# Editing a nanobody against a FliG-like flagellar switch protein

The target is the lateral flagellar C-ring switch protein (FliG-like) from Escherichia coli, possibly a single domain of it. The binder is a nanobody of 112 residues.

Target sequence: MRERDEEVLEQLQDEMYDFFILSRQNEEVRRRLLDEVPMEDWAVALKGTEALLRRSIYAVMPKRQVQQLEAITARLGPVPVSRIEQIRREIMGIGP

Starting design: EVQLVESGGGLVQAGGSLRLSCVASGITVEDDSIAWYRQPPGNERDWVATIVLESTYYADSVKGRFTVSRDNAKNTLYLQMNSLEPEDTATYYCWDNDNRIWGQGTLVTVSS

All structures and outcomes here come from computation, and none from experiment. Residues are numbered sequentially along each chain, without an antibody numbering scheme.

The starting design touches the target with all three of its binding loops. In CDR1, Asp31 and Asp32 form salt bridges with the target's Arg55 and Arg54, respectively. CDR2 lies along a target helix, with Ser55 and Tyr57 hydrogen bonding to its Glu70, while Thr50 and framework Trp47 hold the backbone of its Ala74.

In CDR3, Asn97 meets the target's Lys47, Asp98 its Gly48 and Arg54, and Trp95 its Pro78. This is the first working design, and each variant is compared with the working design of the moment.

## Aspartate 32 to serine, threonine 50 to aspartate

Is predicted binding impaired by these edits in CDR1 and CDR2? Yes, it is, and neither is kept.

The variant has no reliable placement on the target, so we can only reason from the old contacts. Serine cannot replace Asp32's salt bridge to target Arg54, and aspartate may put an unpaired charge where Thr50 lay against target Ala74.

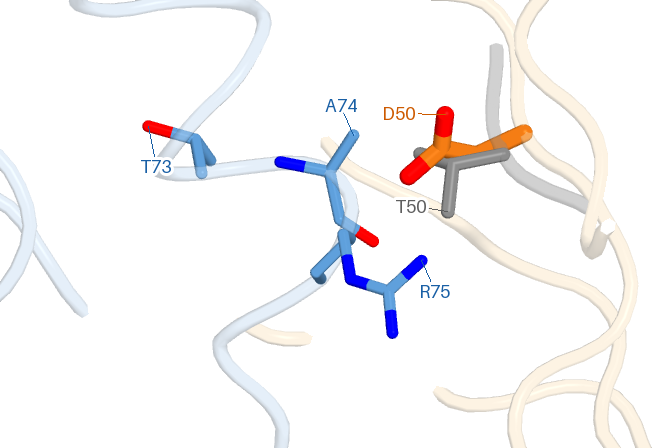
Threonine 50 to aspartate, laid onto the earlier pose near target Thr73, Ala74 and Arg75, with the old side chain gray, the new one orange and target residues blue. The close-ups each come from a single predicted structure, whose polar contacts are dashed; the description keeps to bonds found in a majority of the models.

## Valine 29 to isoleucine, asparagine 97 to arginine, arginine 100 to glutamine

Do these edits make the modelled association less stable? Yes, it becomes less stable, and the working design stands.

The binder's position is again uncertain. Val29 had no lasting contact and Arg100 only grazed the target, but Asn97 hydrogen bonded to target Lys47. An arginine there might be repelled by the lysine.

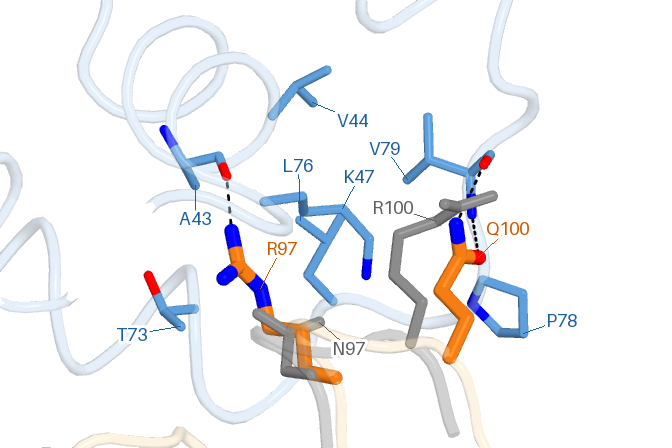
Asparagine 97 to arginine and arginine 100 to glutamine, near target Lys47, Thr73 and Pro78.

## Aspartate 98 to asparagine, arginine 100 to glutamate

What's the predicted binding outcome of this CDR3 pair? A large improvement, and both edits enter the working design.

Where Arg100 hardly engaged, Glu100 forms a salt bridge with the target's Lys47, rests against its Pro78 and hydrogen bonds to its Val79 backbone. Asn98 keeps the backbone bond to target Gly48 but loses the salt bridge to Arg54. The new contacts point to the charge reversal as the likelier source of the gain, though neither edit is tested alone.

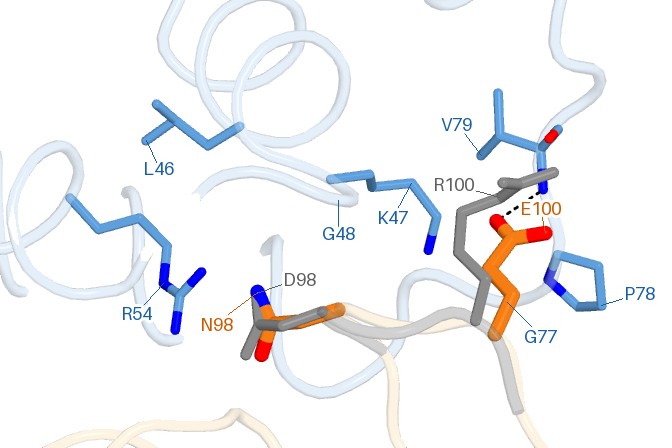
Arginine 100 to glutamate and aspartate 98 to asparagine, near target Lys47, Gly48, Arg54 and Val79.

## Asparagine 97 to valine, asparagine 98 to alanine

Where would you sort this variant: stronger binder, weaker binder or no change? It is predicted to be a much weaker binder, and is dropped.

No dependable pose emerges. Asn97 bonded to target Lys47 through both backbone and side chain, and valine has no polar group for the latter. Asn98 used only its backbone, so alanine's effect is harder to judge.

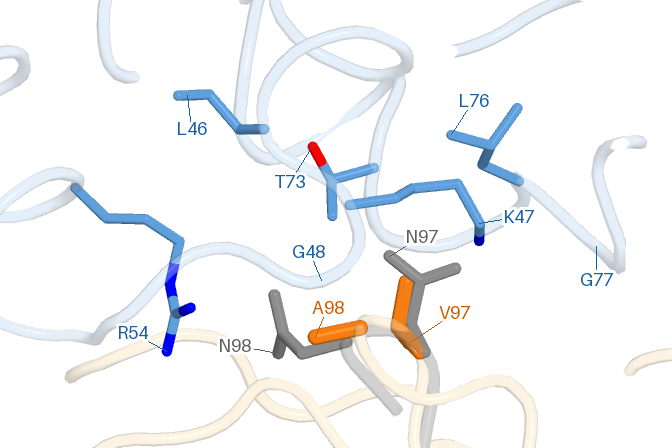
Asparagine 97 to valine and asparagine 98 to alanine, laid onto the earlier pose near target Lys47, Gly48 and Arg54.

## Asparagine 97 to valine, glutamate 100 to arginine

Does this combination impair computed binding? Yes, severely, so it is set aside.

The model cannot settle on an arrangement. Both edits remove side-chain partners of target Lys47, and Arg100 also replaces an attracting charge with a repelling one, which may compound the loss.

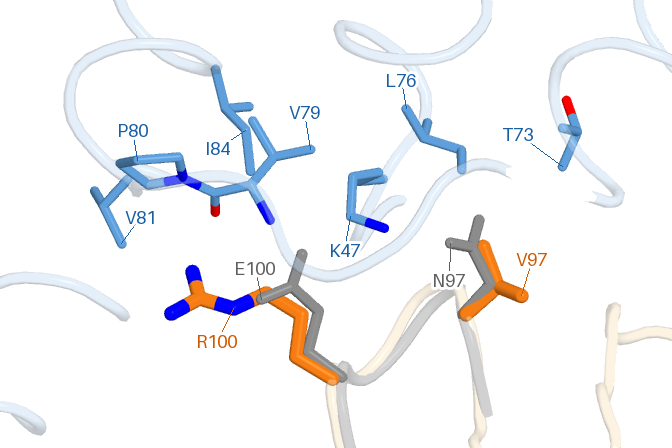
Glutamate 100 to arginine and asparagine 97 to valine, laid onto the earlier pose near target Lys47, Thr73 and Val79.

## Aspartate 31 to tryptophan, glutamate 100 to leucine

Is the complex expected to be less stable with these edits? Yes, far less, and neither is retained.

Trp31 lies against the target's Ala51 and Arg55, and Leu100 against its Lys47 and Gly48. The salt bridges to Arg55 and Lys47 are gone, however, as is the bond to target Val79. Nonpolar contact seems a poor substitute for charge pairing here.

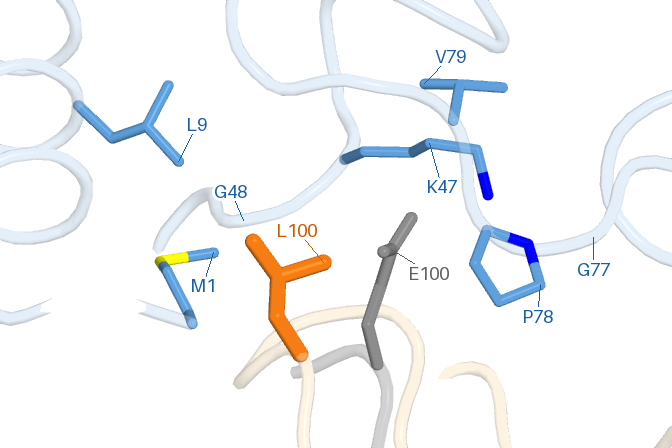
Glutamate 100 to leucine, near target Lys47, Gly48, Pro78 and Val79.

## Serine 33 to isoleucine, asparagine 97 to tyrosine, asparagine 98 to aspartate

What do these edits in CDR1 and CDR3 do to predicted binding? They improve it, and all three are carried forward.

Tyr97 reaches further than asparagine, fitting against the target's Lys47, Thr73 and Leu76 and hydrogen bonding to its Ala43 backbone. The restored Asp98 regains the salt bridge to target Arg54, which Ile33 now touches too. Ser33 had only brushed target Thr73.

Together these gains appear to outweigh the loss of Asp32's salt bridge and some of Asp31's contacts.

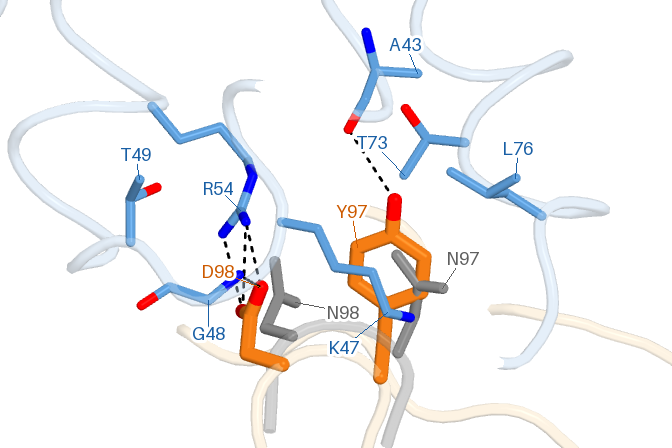
Asparagine 97 to tyrosine and asparagine 98 to aspartate, near target Ala43, Lys47, Arg54 and Leu76.

## Aspartate 31 to tryptophan, serine 55 to aspartate, tyrosine 97 to arginine

Do these edits give a stronger binder, a weaker one or no change? A much weaker one in the prediction, so the working design stays.

Trp31 again gives up the salt bridge to target Arg55. Asp55 trades a hydrogen bond with target Glu70 for a like charge beside it, and Arg97 brings positive charge close to target Arg54. The binder's Glu100 also loses part of its hold. Mismatched charges are a plausible cause.

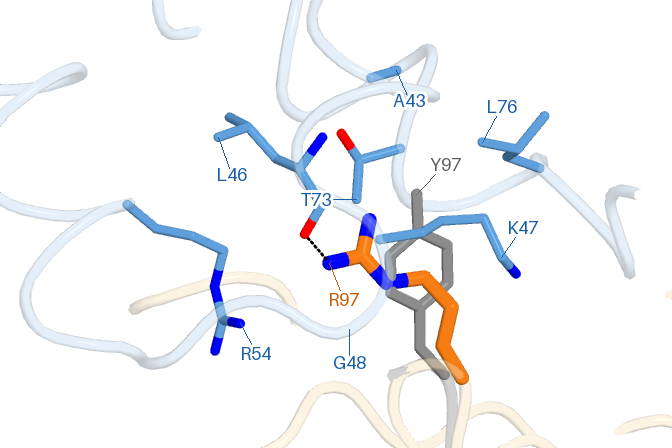
Tyrosine 97 to arginine, near target Leu46, Lys47, Arg54 and Thr73.

## Tyrosine 57 to arginine, tyrosine 97 to phenylalanine

Is modelled binding impaired by replacing both tyrosines? Yes, greatly, and both stay as they were.

The variant finds no convincing pose. Arginine could in principle pair with target Glu70, but it lacks the ring that Tyr57 laid across the target's Ala71 and Ala74. Phe97 keeps its ring but has no hydroxyl for target Ala43. Either loss could matter.

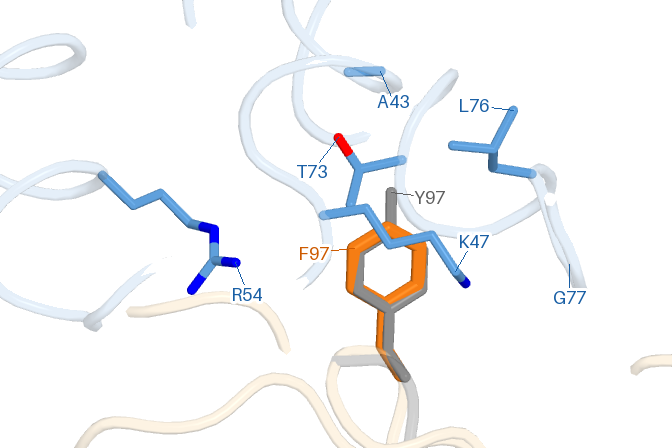
Tyrosine 97 to phenylalanine, near target Ala43, Lys47, Thr73 and Leu76.

## Glutamate 30 to glutamine, isoleucine 33 to leucine, leucine 53 to aspartate

Do these edits destabilize the predicted association? Yes, by a wide margin, and they are discarded.

Glu30 only skimmed the target's Arg55, Ile33 leaned on its Arg54, and Leu53 lay against its Arg55 and Tyr58. Aspartate may be too short to keep that last contact, but without a trustworthy pose the cause stays open.

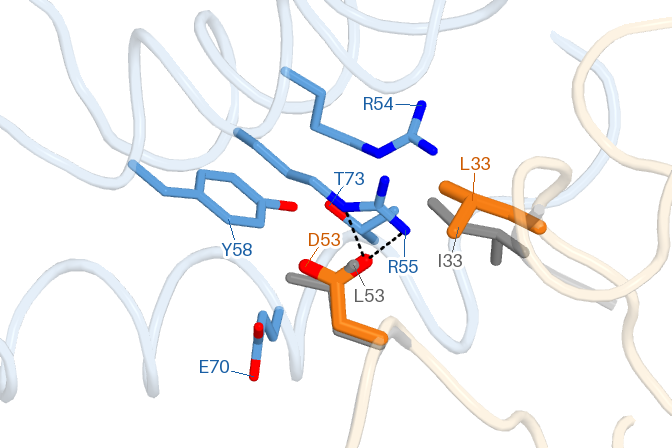
Leucine 53 to aspartate and isoleucine 33 to leucine, near target Arg54, Arg55 and Tyr58.

## Threonine 50 to asparagine, valine 52 to proline

What's the computed binding outcome of this CDR2 pair? A large reduction, so neither is adopted.

Asn50 keeps threonine's contacts with target Ala74, and Pro52 adds target Thr73 to valine's. Elsewhere, Tyr57 loses its hydrogen bond to target Glu70 and Ile33 leaves target Arg54, while Asp31 and Leu53 gain backbone bonds. Proline may distort the loop, but the contacts don't explain so large a drop.

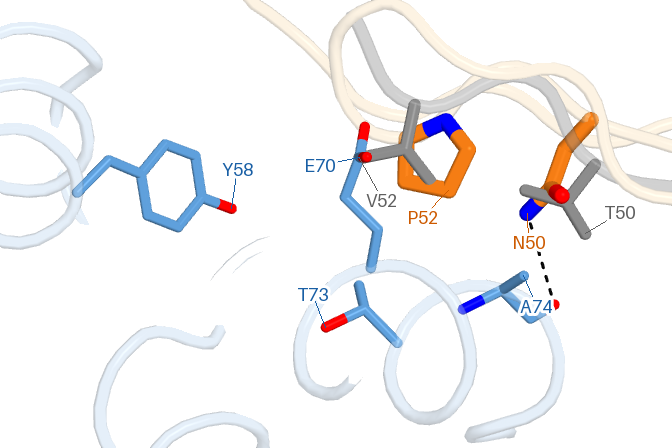
Valine 52 to proline and threonine 50 to asparagine, near target Glu70, Thr73 and Ala74.

## Isoleucine 33 to glycine, serine 55 to aspartate, tyrosine 97 to phenylalanine

Which bin fits this variant: stronger, weaker or unchanged? Its predicted binding is much weaker, and it goes no further.

Its placement is unresolved. Glycine removes the side chain that touched target Arg54, Asp55 would face the like charge of target Glu70, and Phe97 again cannot bond to target Ala43. The blame can't be divided among them.

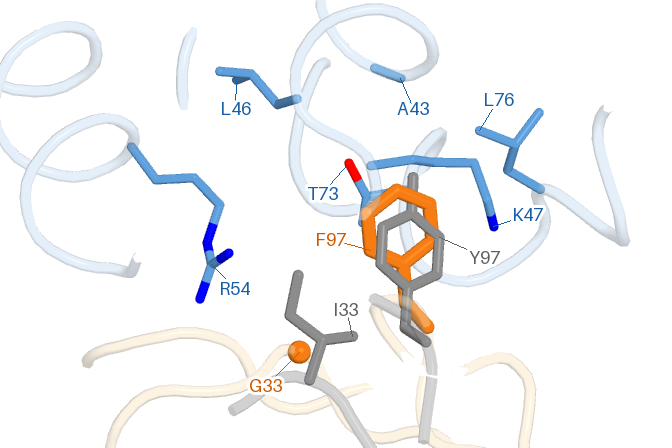
Tyrosine 97 to phenylalanine and isoleucine 33 to glycine, near target Ala43, Lys47 and Arg54.

## Aspartate 98 to serine, glutamate 100 to valine

Does predicted binding suffer from these CDR3 edits? Yes, heavily, and both acids remain in the working design.

No clear binding mode appears. The edits remove CDR3's salt bridges to both Arg54 and Lys47 of the target. Earlier, Asn98 was tolerated alongside Glu100, which hints that position 100 is the more sensitive.

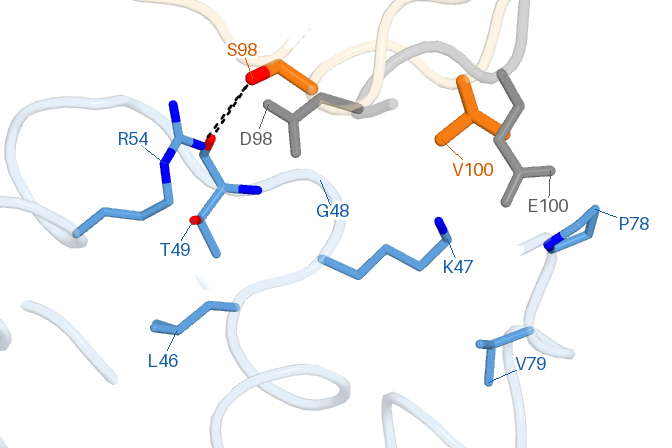
Aspartate 98 to serine and glutamate 100 to valine, near target Lys47, Gly48, Arg54 and Val79.

## Glutamate 30 to aspartate, serine 55 to arginine, tyrosine 97 to glutamate

Does the modelled association become less stable with this trio? Yes, it does, and the working design is unchanged.

The charges look well matched, since Arg55 pairs with target Glu70 and Glu97 with target Lys47. Yet Tyr97's contacts with the target's Ala43 and Thr73 vanish, Asp30 makes no lasting contact, and Asp31 loses its salt bridge. The new pairs apparently cannot repay those losses.

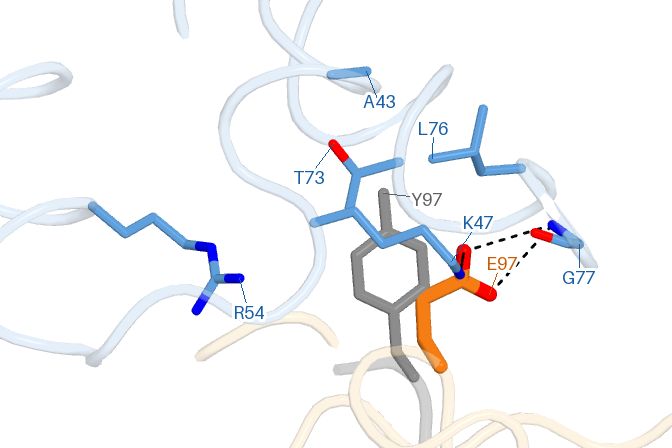
Tyrosine 97 to glutamate, near target Ala43, Lys47, Leu76 and Gly77.

## Threonine 50 to serine, leucine 53 to lysine, tryptophan 95 to tyrosine

How is binding expected to respond to these edits? With a large reduction, so none is kept.

The binder cannot be placed with any certainty. Ser50 offers less surface to target Ala74, as does Tyr95 to target Gly77 and Pro78. Lys53 would bring positive charge next to target Arg55. Any of these may contribute.

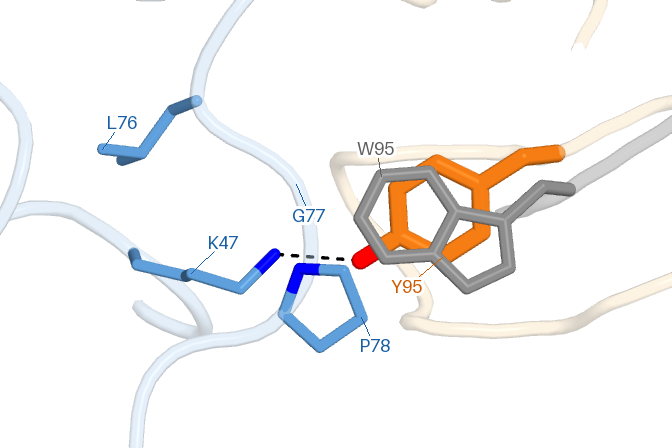
Tryptophan 95 to tyrosine, near target Leu76, Gly77 and Pro78.

## Aspartate 32 to glutamate, leucine 53 to glutamate

Is this variant a stronger binder, a weaker binder or no different? A stronger binder by prediction, and both edits are kept.

Glu53 preserves leucine's contact with the target's Arg55 and Tyr58 and adds salt bridges to its Arg54 and Arg55. Glutamate may have the reach that aspartate lacked here. The binder's Glu30 and Asp31 also gain backbone bonds to those arginines. Position 32 has no stable contact before or after, so Glu53 is the likelier contributor, though it is not isolated.

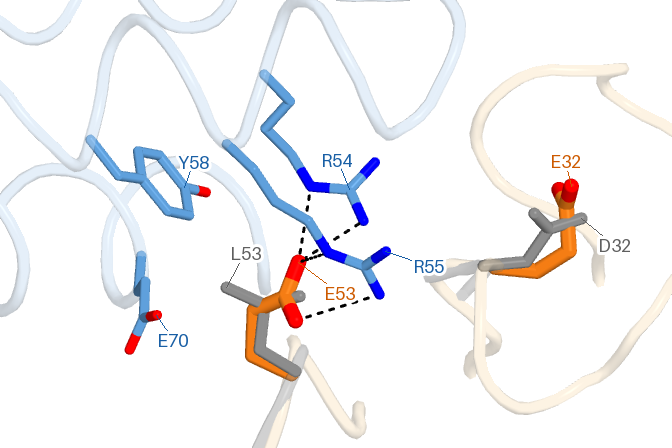
Leucine 53 to glutamate and aspartate 32 to glutamate, near target Arg54, Arg55 and Tyr58.

## What this target wants from a binder

That last variant is the best overall, with a confidently modelled interface and predicted binding far better than the start's. It differs from the start at Glu32, Ile33, Glu53, Tyr97 and Glu100.

Final design: EVQLVESGGGLVQAGGSLRLSCVASGITVEDEIIAWYRQPPGNERDWVATIVEESTYYADSVKGRFTVSRDNAKNTLYLQMNSLEPEDTATYYCWDYDNEIWGQGTLVTVSS

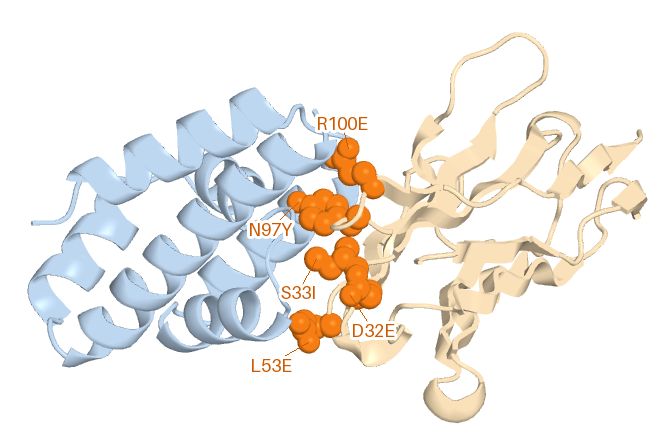
The whole final complex, with the target pale blue, the binder pale orange and the side chains that differ from the start as orange spheres.

The predictions favor acidic side chains facing the target's basic ones: Glu100 for Lys47, Asp98 for Arg54, Asp31 for Arg55 and Glu53 for both arginines. At binder position 97 they favor tyrosine, whose ring lies among target Lys47, Thr73 and Leu76 while its hydroxyl can reach the Ala43 backbone.

Along the target's Glu70 to Ala74 stretch, they favor keeping the binder's uncharged Trp47, Thr50, Val52, Ser55 and Tyr57. Nonpolar contact from Ile33 to target Arg54 and from Trp95 to target Pro78 completes the interface.

They disfavor positive charge at binder positions 53, 97 and 100, either charge at 55, proline at 52, and nonpolar replacements for Asp31 or Glu100. Because every variant combines edits, these preferences for individual positions remain inferences.